Scientist: The surface this binder covers is a mostly helical patch, rich in methionine and bordered by charged residues, on a GAK system XXXCH domain-containing protein from Desulfonatronovibrio.

The target, possibly one domain of that protein: MDFKTLKSELEKVYANISQQIDNNSMPEVQSLQEFTRLSRMMPMLAEDEWIGEAEDFAHLATQLLQAAKKNDFKTVVQLADSLDDAQRFCHKTFR

The starting 80-residue minibinder: SLEEERYRKMLEEIKKRLEEHFYEVVLDNDNDLFVFDDSGPIAPVNVSPKGEIKVVGKVMNKEKFKELYPLLVKIVKEVQ

Modelled complex:
């Protein structure tokens, strides 16, 4: 898998997760598992300049899955905000 | 096709045997194997239909990859 394909699939899965959160619903564990699996691949395909950011993103995704398994919606919302910020920073800085 | 199904089944068996050795493996739709252990990511690899192994991205942990590679060679020989 190349990075462009991985990014496209991550964006699709995350859009569904974010919509569920915006509707005050806990995201499905299966969607979060897929998001986490894709996110953990990202550092292996990243450029040297942003591997660290990719690792941080994957860590946040893992925490999001764990918070959802604990039914901790407050933490899910906070982690989604952090993921949104991480995504915007990457697009602004690295394209 | 029947060749593609046999190749994919070979990769699924390699994944299963790596998991029996306590690795975590993601087999993607392009037939690449992304290998992790309990400490984190190790490396992404491709095993060709002929059993040739190549790295297809960043080796994230060189010491763990040195342990993984001989095991992967052994498993590939066993599943062919």
């Amino acid at each position: 898998m190349d990075f462009k394909t991985l990014k496209s699939e991550l964006e699709k899965v995350y859009a569904n997760i974010s919509q569920q959160i915006d509707n005050n619903s806990m995201p499905e564990v299966q969607s979060l598992q897929e998001f986490t699996r894709l996110s953990r691949m990202m550092p292996m395909l990243a450029e040297d300049e942003w591997i660290g950011e990719a690792e941080d993103f994957a860590h946040l995704a893992t925490q999001l899955l764990q918070a959802a398994k604990k039914n901790d919606f407050k933490t899910v919302v906070q982690l989604a905000d952090s993921l949104d910020d991480a995504q915007r920073f990457c697009h602004k800085t690295f394209r | 096709s029947l060749e593609e199904e046999r190749y994919r089944k070979m990769l699924e068996e390699i994944k299963k045997r790596l998991e029996e050795h306590f690795y975590e493996v993601v087999l993607d739709n392009d037939n690449d194997l992304f290998v992790f252990d309990d400490s984190g990511p190790i490396a992404p690899v491709n095993v060709s239909p002929k059993g040739e192994i190549k790295v297809v991205g960043k080796v994230m942990n060189k010491e763990k990859f040195k342990e993984l590679y001989p095991l992967l060679v052994k498993i590939v020989k066993e599943v062919q």

How do they meet?

Colleague: All structures and outcomes here come from comparing computed models, with nothing measured. The binder lays three strands across the patch. Its F34, F36, P41, P44, K58 and M60 surround target M44, while its E24 and K58 pair with target R40 and D48. Each round alters the parent, meaning the best design so far.

Scientist: Tighter or looser binding after E24A?

Colleague: Much looser, as predicted. In the binder's first strand, E24 forms a salt bridge with target R40. Alanine has neither the charge nor the reach for that, which may be why the variant finds no reliable placement.

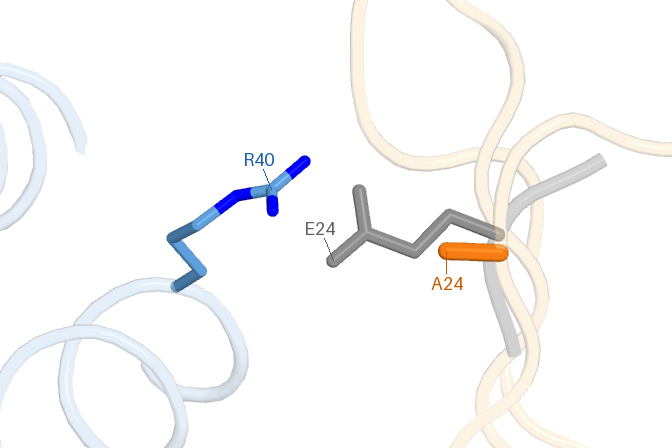
E24A beside target R40, with the old side chain gray, the new one orange and the target's residues blue. Each close-up shows one of several predicted models, with close polar atoms joined by dashes; only those that persist from model to model count as bonds in the text.

Scientist: Does V26Y with P70K bring a gain in affinity?

Colleague: Yes, predicted affinity improves, and both are kept. Binder V26 rests against target R37, and the larger tyrosine reaches target M41 too. Position 70, in the binder's second helix, makes no lasting contact either way. The ring is the likelier contributor, though it isn't tested alone.

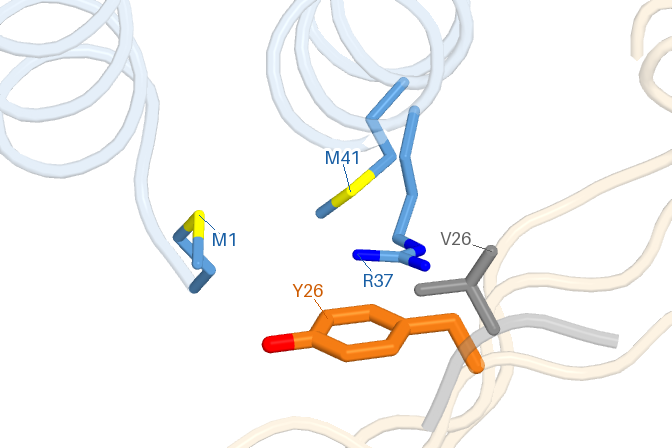
V26Y with target M1, R37 and M41.

Scientist: Is the variant with V35L, F36N, D37F and K58Y a stronger binder?

Colleague: No, it's predicted to be far weaker, with no clear docking position. Binder V35 and D37 only graze the target, but F36 lies against target R40 and M44. Binder K58 bonds backbone to backbone with target M44, touches I51 and pairs with D48. Losing that ring and that charge could both matter.

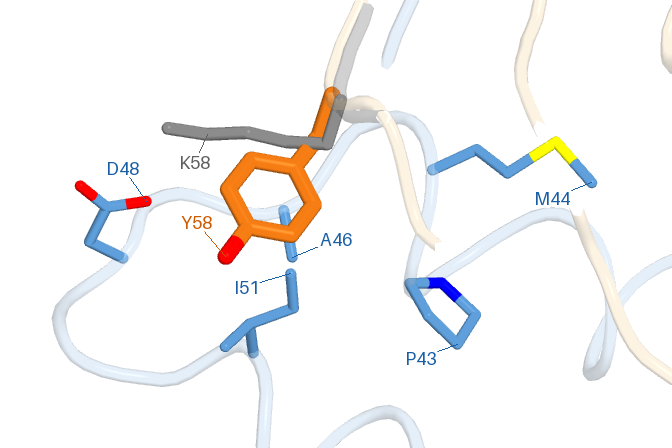
K58Y overlaid on the parent's pose, with target M44, D48 and I51.

Scientist: Do E24D, Y26F, F34Q and F36Y improve on the parent?

Colleague: No, they're a large step backward in predicted binding. The parent's residues cover the area around target R40, M41 and M44. The variant sits elsewhere, with its D24 pairing with target K7 and K92, its F26 against K92, and its Y36 against a group including F89 and C90. New contacts need not mean a better interface.

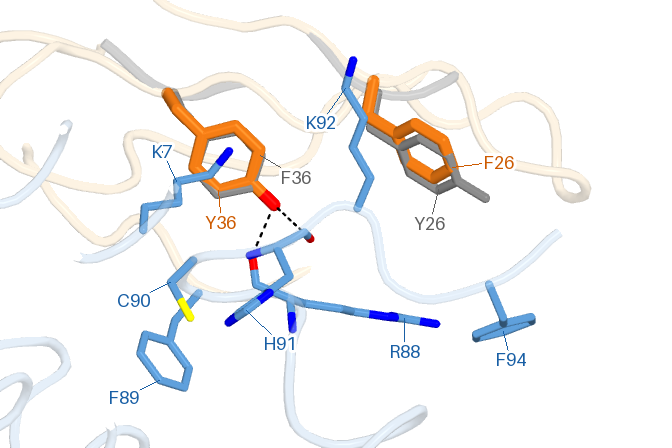
F36Y and Y26F with target K7, F89, C90 and K92, the parent overlaid on the variant's pose.

Scientist: Tighter or looser after I42V and M60H?

Colleague: Far looser in the model. Binder position 42 just brushes target M44 either way. The loop residue M60 contacts target P43, M44, I51 and E55, whereas histidine keeps P43 and hydrogen-bonds to E55. Binder D28 also stops leaning on target M1. A rigid, polar ring may fit this loop site poorly.

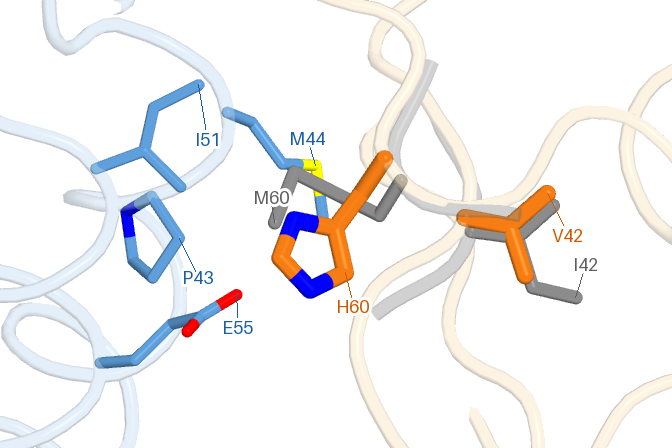
M60H and I42V with target P43, M44, I51 and E55.

Scientist: Does affinity rise with F36W and V79L?

Colleague: Yes, computed affinity improves, and both join the parent. Tryptophan keeps the second strand's contacts with target R40 and M44 and adds M41, although binder F34 loses touch with target M1. Helix position 79 stays off the interface, so the broader ring is the plausible, unproven cause.

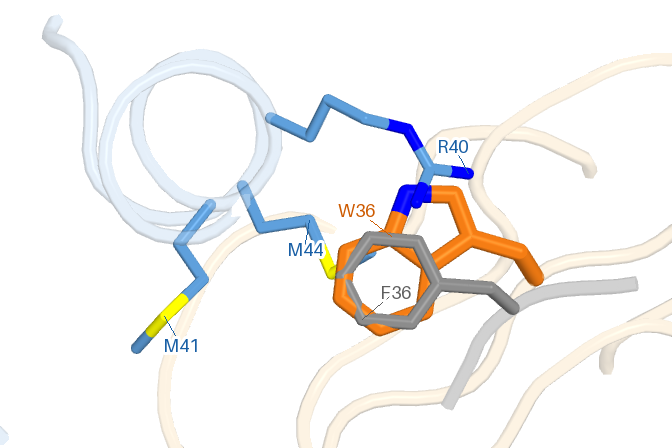
F36W with target R40, M41 and M44.

Scientist: Do F34M and K58F make a stronger binder?

Colleague: No, a much weaker one is predicted. Binder F34 normally nestles among target M41, M44 and L45, with K58 holding on nearby. The variant relocates, putting its M34 against target C90 and K92 and its F58 against H91 and T93. Hydrophobic replacements apparently aren't enough to hold the original site.

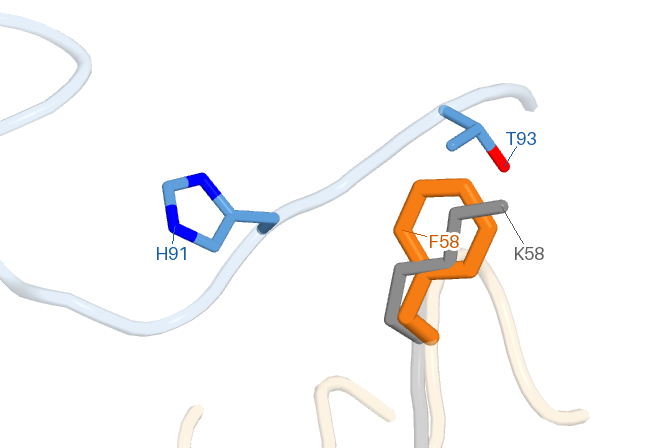
K58F with target H91 and T93, the parent overlaid on the variant's pose.

Scientist: Is the E24L, F34N, A43G and M60F variant an improvement?

Colleague: No, modelled binding falls sharply, and no placement is convincing. The binder gives up its salt bridge to target R40 and its ring against M41, M44 and L45. It also alters A43, which skims target M44, and M60, which lies on P43 and M44. The blame can't be apportioned.

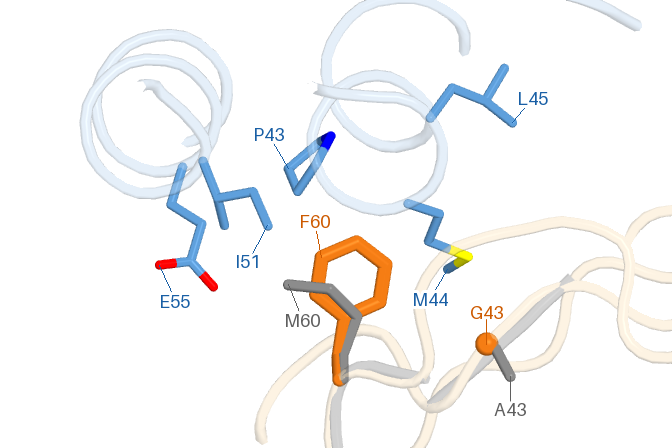
M60F and A43G overlaid on the parent's pose, with target P43, M44 and L45.

Scientist: Tighter or looser binding after Y23F?

Colleague: Tighter, by prediction, so it's carried forward. This binder loop residue has no stable target contact with or without its hydroxyl. Binder D30 gains a hydrogen bond to the backbone of target M1, but the contacts don't explain how that follows.

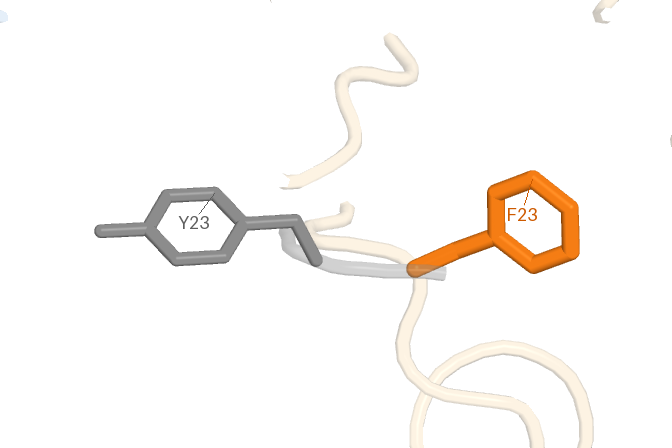
Y23F, with no target residue near enough to draw.

Scientist: Is F34L a gain-of-affinity substitution?

Colleague: No, it greatly reduces predicted affinity and leaves the binder's position uncertain. This round isolates binder F34. Leucine is still hydrophobic, so the surface formed by target M41, M44 and L45 seems to need the larger, flat ring. Aromatic rings often pair well with methionine sulfur.

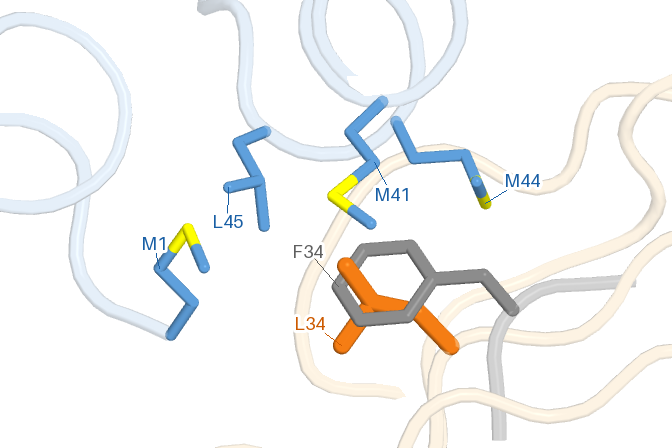
F34L with target M1, M41, M44 and L45.

Scientist: Is the S48D variant a stronger binder?

Colleague: No, it's expected to bind about as well, and the parent stays. Neither serine nor aspartate at this spot in the binder's third strand engages the target, so the added charge presumably has little to act on.

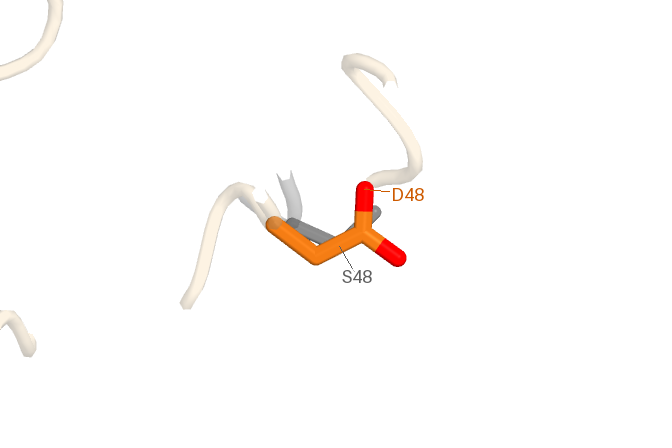
Binder S48D, with no target residue close enough to show.

Scientist: Does V35A improve on the parent?

Colleague: No, it's a step backward in predicted binding. Both side chains only graze target M44, but binder K58 loses its contact with target I51. Valine favors strands more than alanine does, so it may steady the segment carrying the binder's F34 and W36.

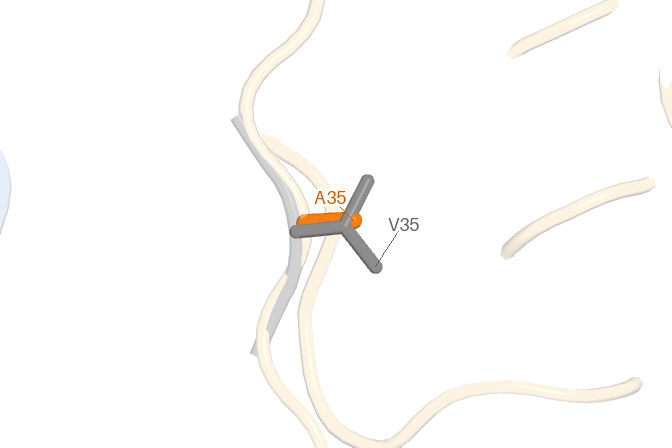
V35A, with no target residue within drawing range.

Scientist: Tighter or looser with F34D and K58R?

Colleague: Much looser, the prediction says, with no settled arrangement. Aspartate brings a charge to where the ring met target M41, M44 and L45, which is probably costly. Arginine could in principle still pair with target D48, but its own effect can't be separated.

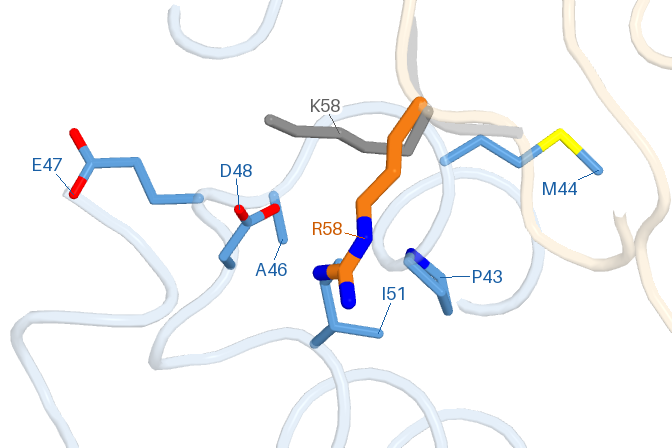
K58R overlaid on the parent's pose, with target M44, D48 and I51.

Scientist: Is there an affinity gain from E13I, I42V, V56I and M60S?

Colleague: Yes, predicted affinity improves, and all four are kept. Binder position 13 stays off the target, 42 still brushes target M44, and 56 now skims M1 as well as L45. Serine gives up most of methionine's packing, while binder W36 gains a hydrogen bond to the backbone of target R40. No single substitution earns the credit, but M60's packing is dispensable here. That suggests the earlier M60H and I42V result had more to do with introducing histidine.

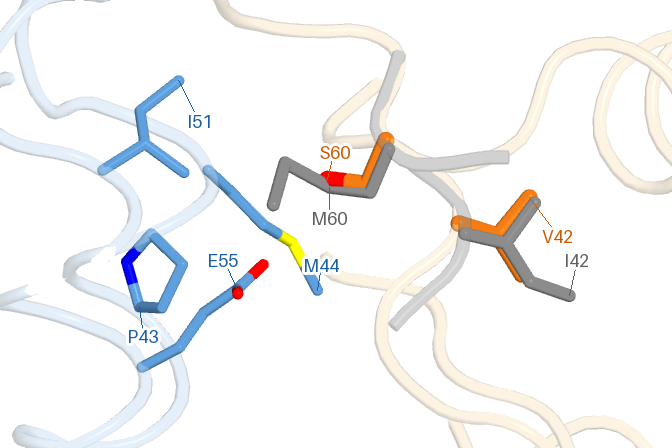
M60S and I42V with target P43, M44, I51 and E55.

Scientist: Do Y26T and W36Y give a stronger binder?

Colleague: No, a far weaker one in the model. Threonine still meets target R37, and tyrosine keeps R40 and M44, including the backbone hydrogen bond. Both smaller side chains lose target M41, which suggests that covering this methionine matters.

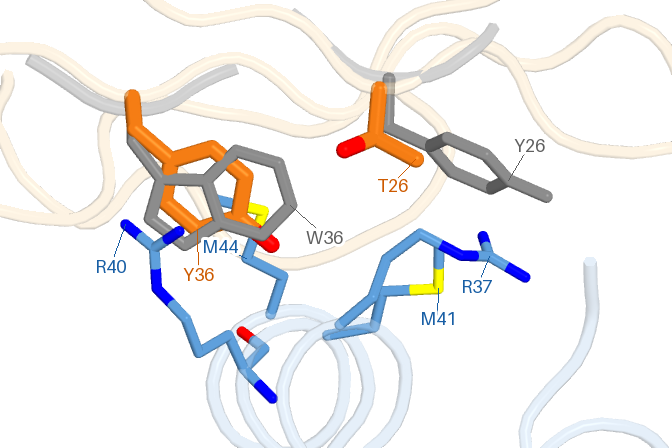
W36Y and Y26T with target R37, R40, M41 and M44.

Scientist: Is E24G with F34L an improvement?

Colleague: No, it's a major setback for predicted binding, without a dependable pose. Glycine removes the salt bridge to target R40, and leucine removes the ring against M41, M44 and L45. Both positions have already proved sensitive alone.

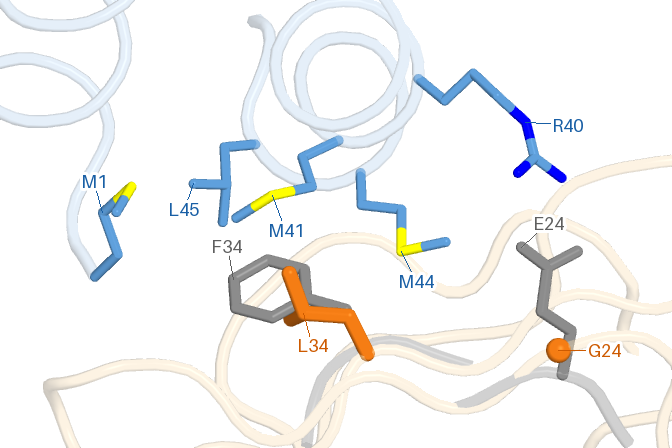
F34L and E24G overlaid on the parent's pose, with target R40, M41, M44 and L45.

Scientist: Tighter or looser after D30E and F34L?

Colleague: Far looser, as computed, and the docking is again uncertain. Binder D30 has only a glancing contact with target M1. Lengthening it doesn't rescue F34L, which alone could account for the drop.

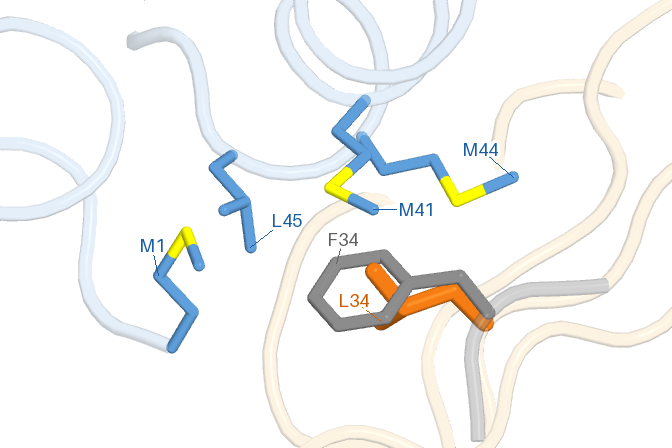
F34L with target M1, M41, M44 and L45.

Scientist: Do D28I, D32V, W36Y and P41R raise affinity?

Colleague: No, predicted affinity drops steeply, and no clear binding mode emerges. Both binder aspartates hydrogen-bond to the backbone of target M1, which hydrocarbon side chains cannot do. The ring at 36 also shrinks, and a long, charged residue replaces the proline against target M44. Any of these could contribute.

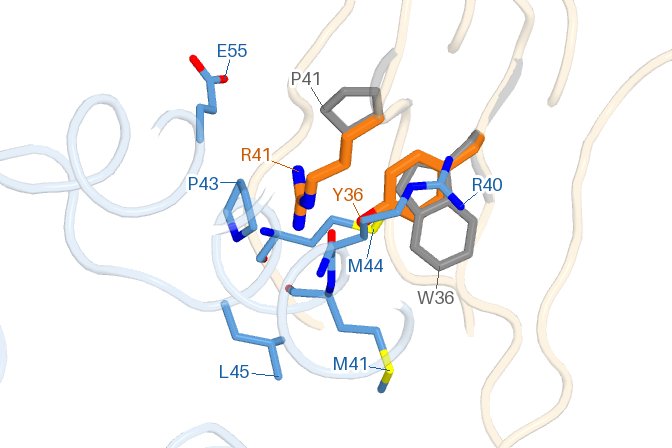
W36Y and P41R overlaid on the parent's pose, with target R40, M41 and M44.

Scientist: Is the D32F and W36D variant a stronger binder?

Colleague: No, it's expected to be much weaker, and it can't be placed reliably. Phenylalanine can't reproduce binder D32's hydrogen bond to target M1. Aspartate might attract target R40, but it lacks tryptophan's broad face for covering M41 and M44.

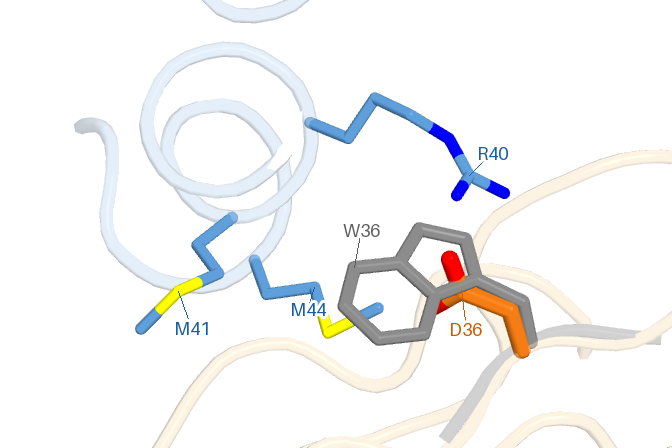
W36D overlaid on the parent's pose, with target R40, M41 and M44.

Scientist: Which design comes out best?

Colleague: The one carrying E13I, Y23F, V26Y, F36W, I42V, V56I, M60S, P70K and V79L. It's predicted to bind far better than the start, with a confidently modelled interface.

Its sequence: SLEEERYRKMLEIIKKRLEEHFFEVYLDNDNDLFVWDDSGPVAPVNVSPKGEIKVIGKVSNKEKFKELYKLLVKIVKELQ

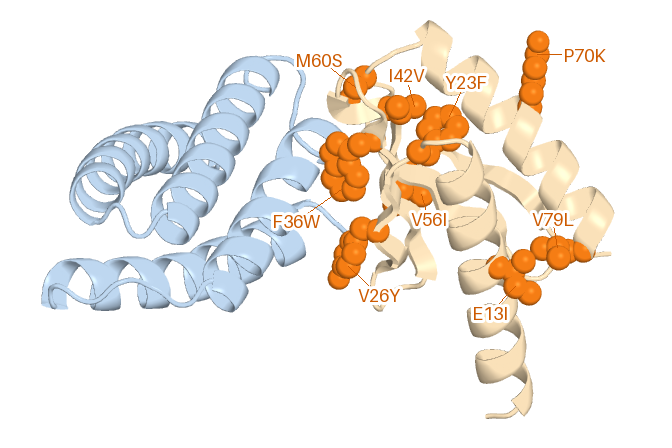
The final complex, with the target pale blue, the binder pale orange and side chains that differ from the start as orange spheres.

Scientist: So what does this target want from a binder?

Colleague: The predictions favor aromatic cover over target M41, M44 and L45. On the binder, that means phenylalanine at 34, flanked by tryptophan at 36 and tyrosine at 26, both large enough to reach target M41. They also favor glutamate at 24 facing target R40. Single substitutions support E24 and F34, along with V35 and F23, which seem to act indirectly.

Around that core, the best design keeps D28 and D32 for the backbone of target M1, P41 and P44 against target M44, and K58 for target M44, I51 and D48, though none of these is tested alone. The predictions argue against shrinking the central rings, swapping them for polar or aliphatic side chains, or stripping the charged partners from the rim.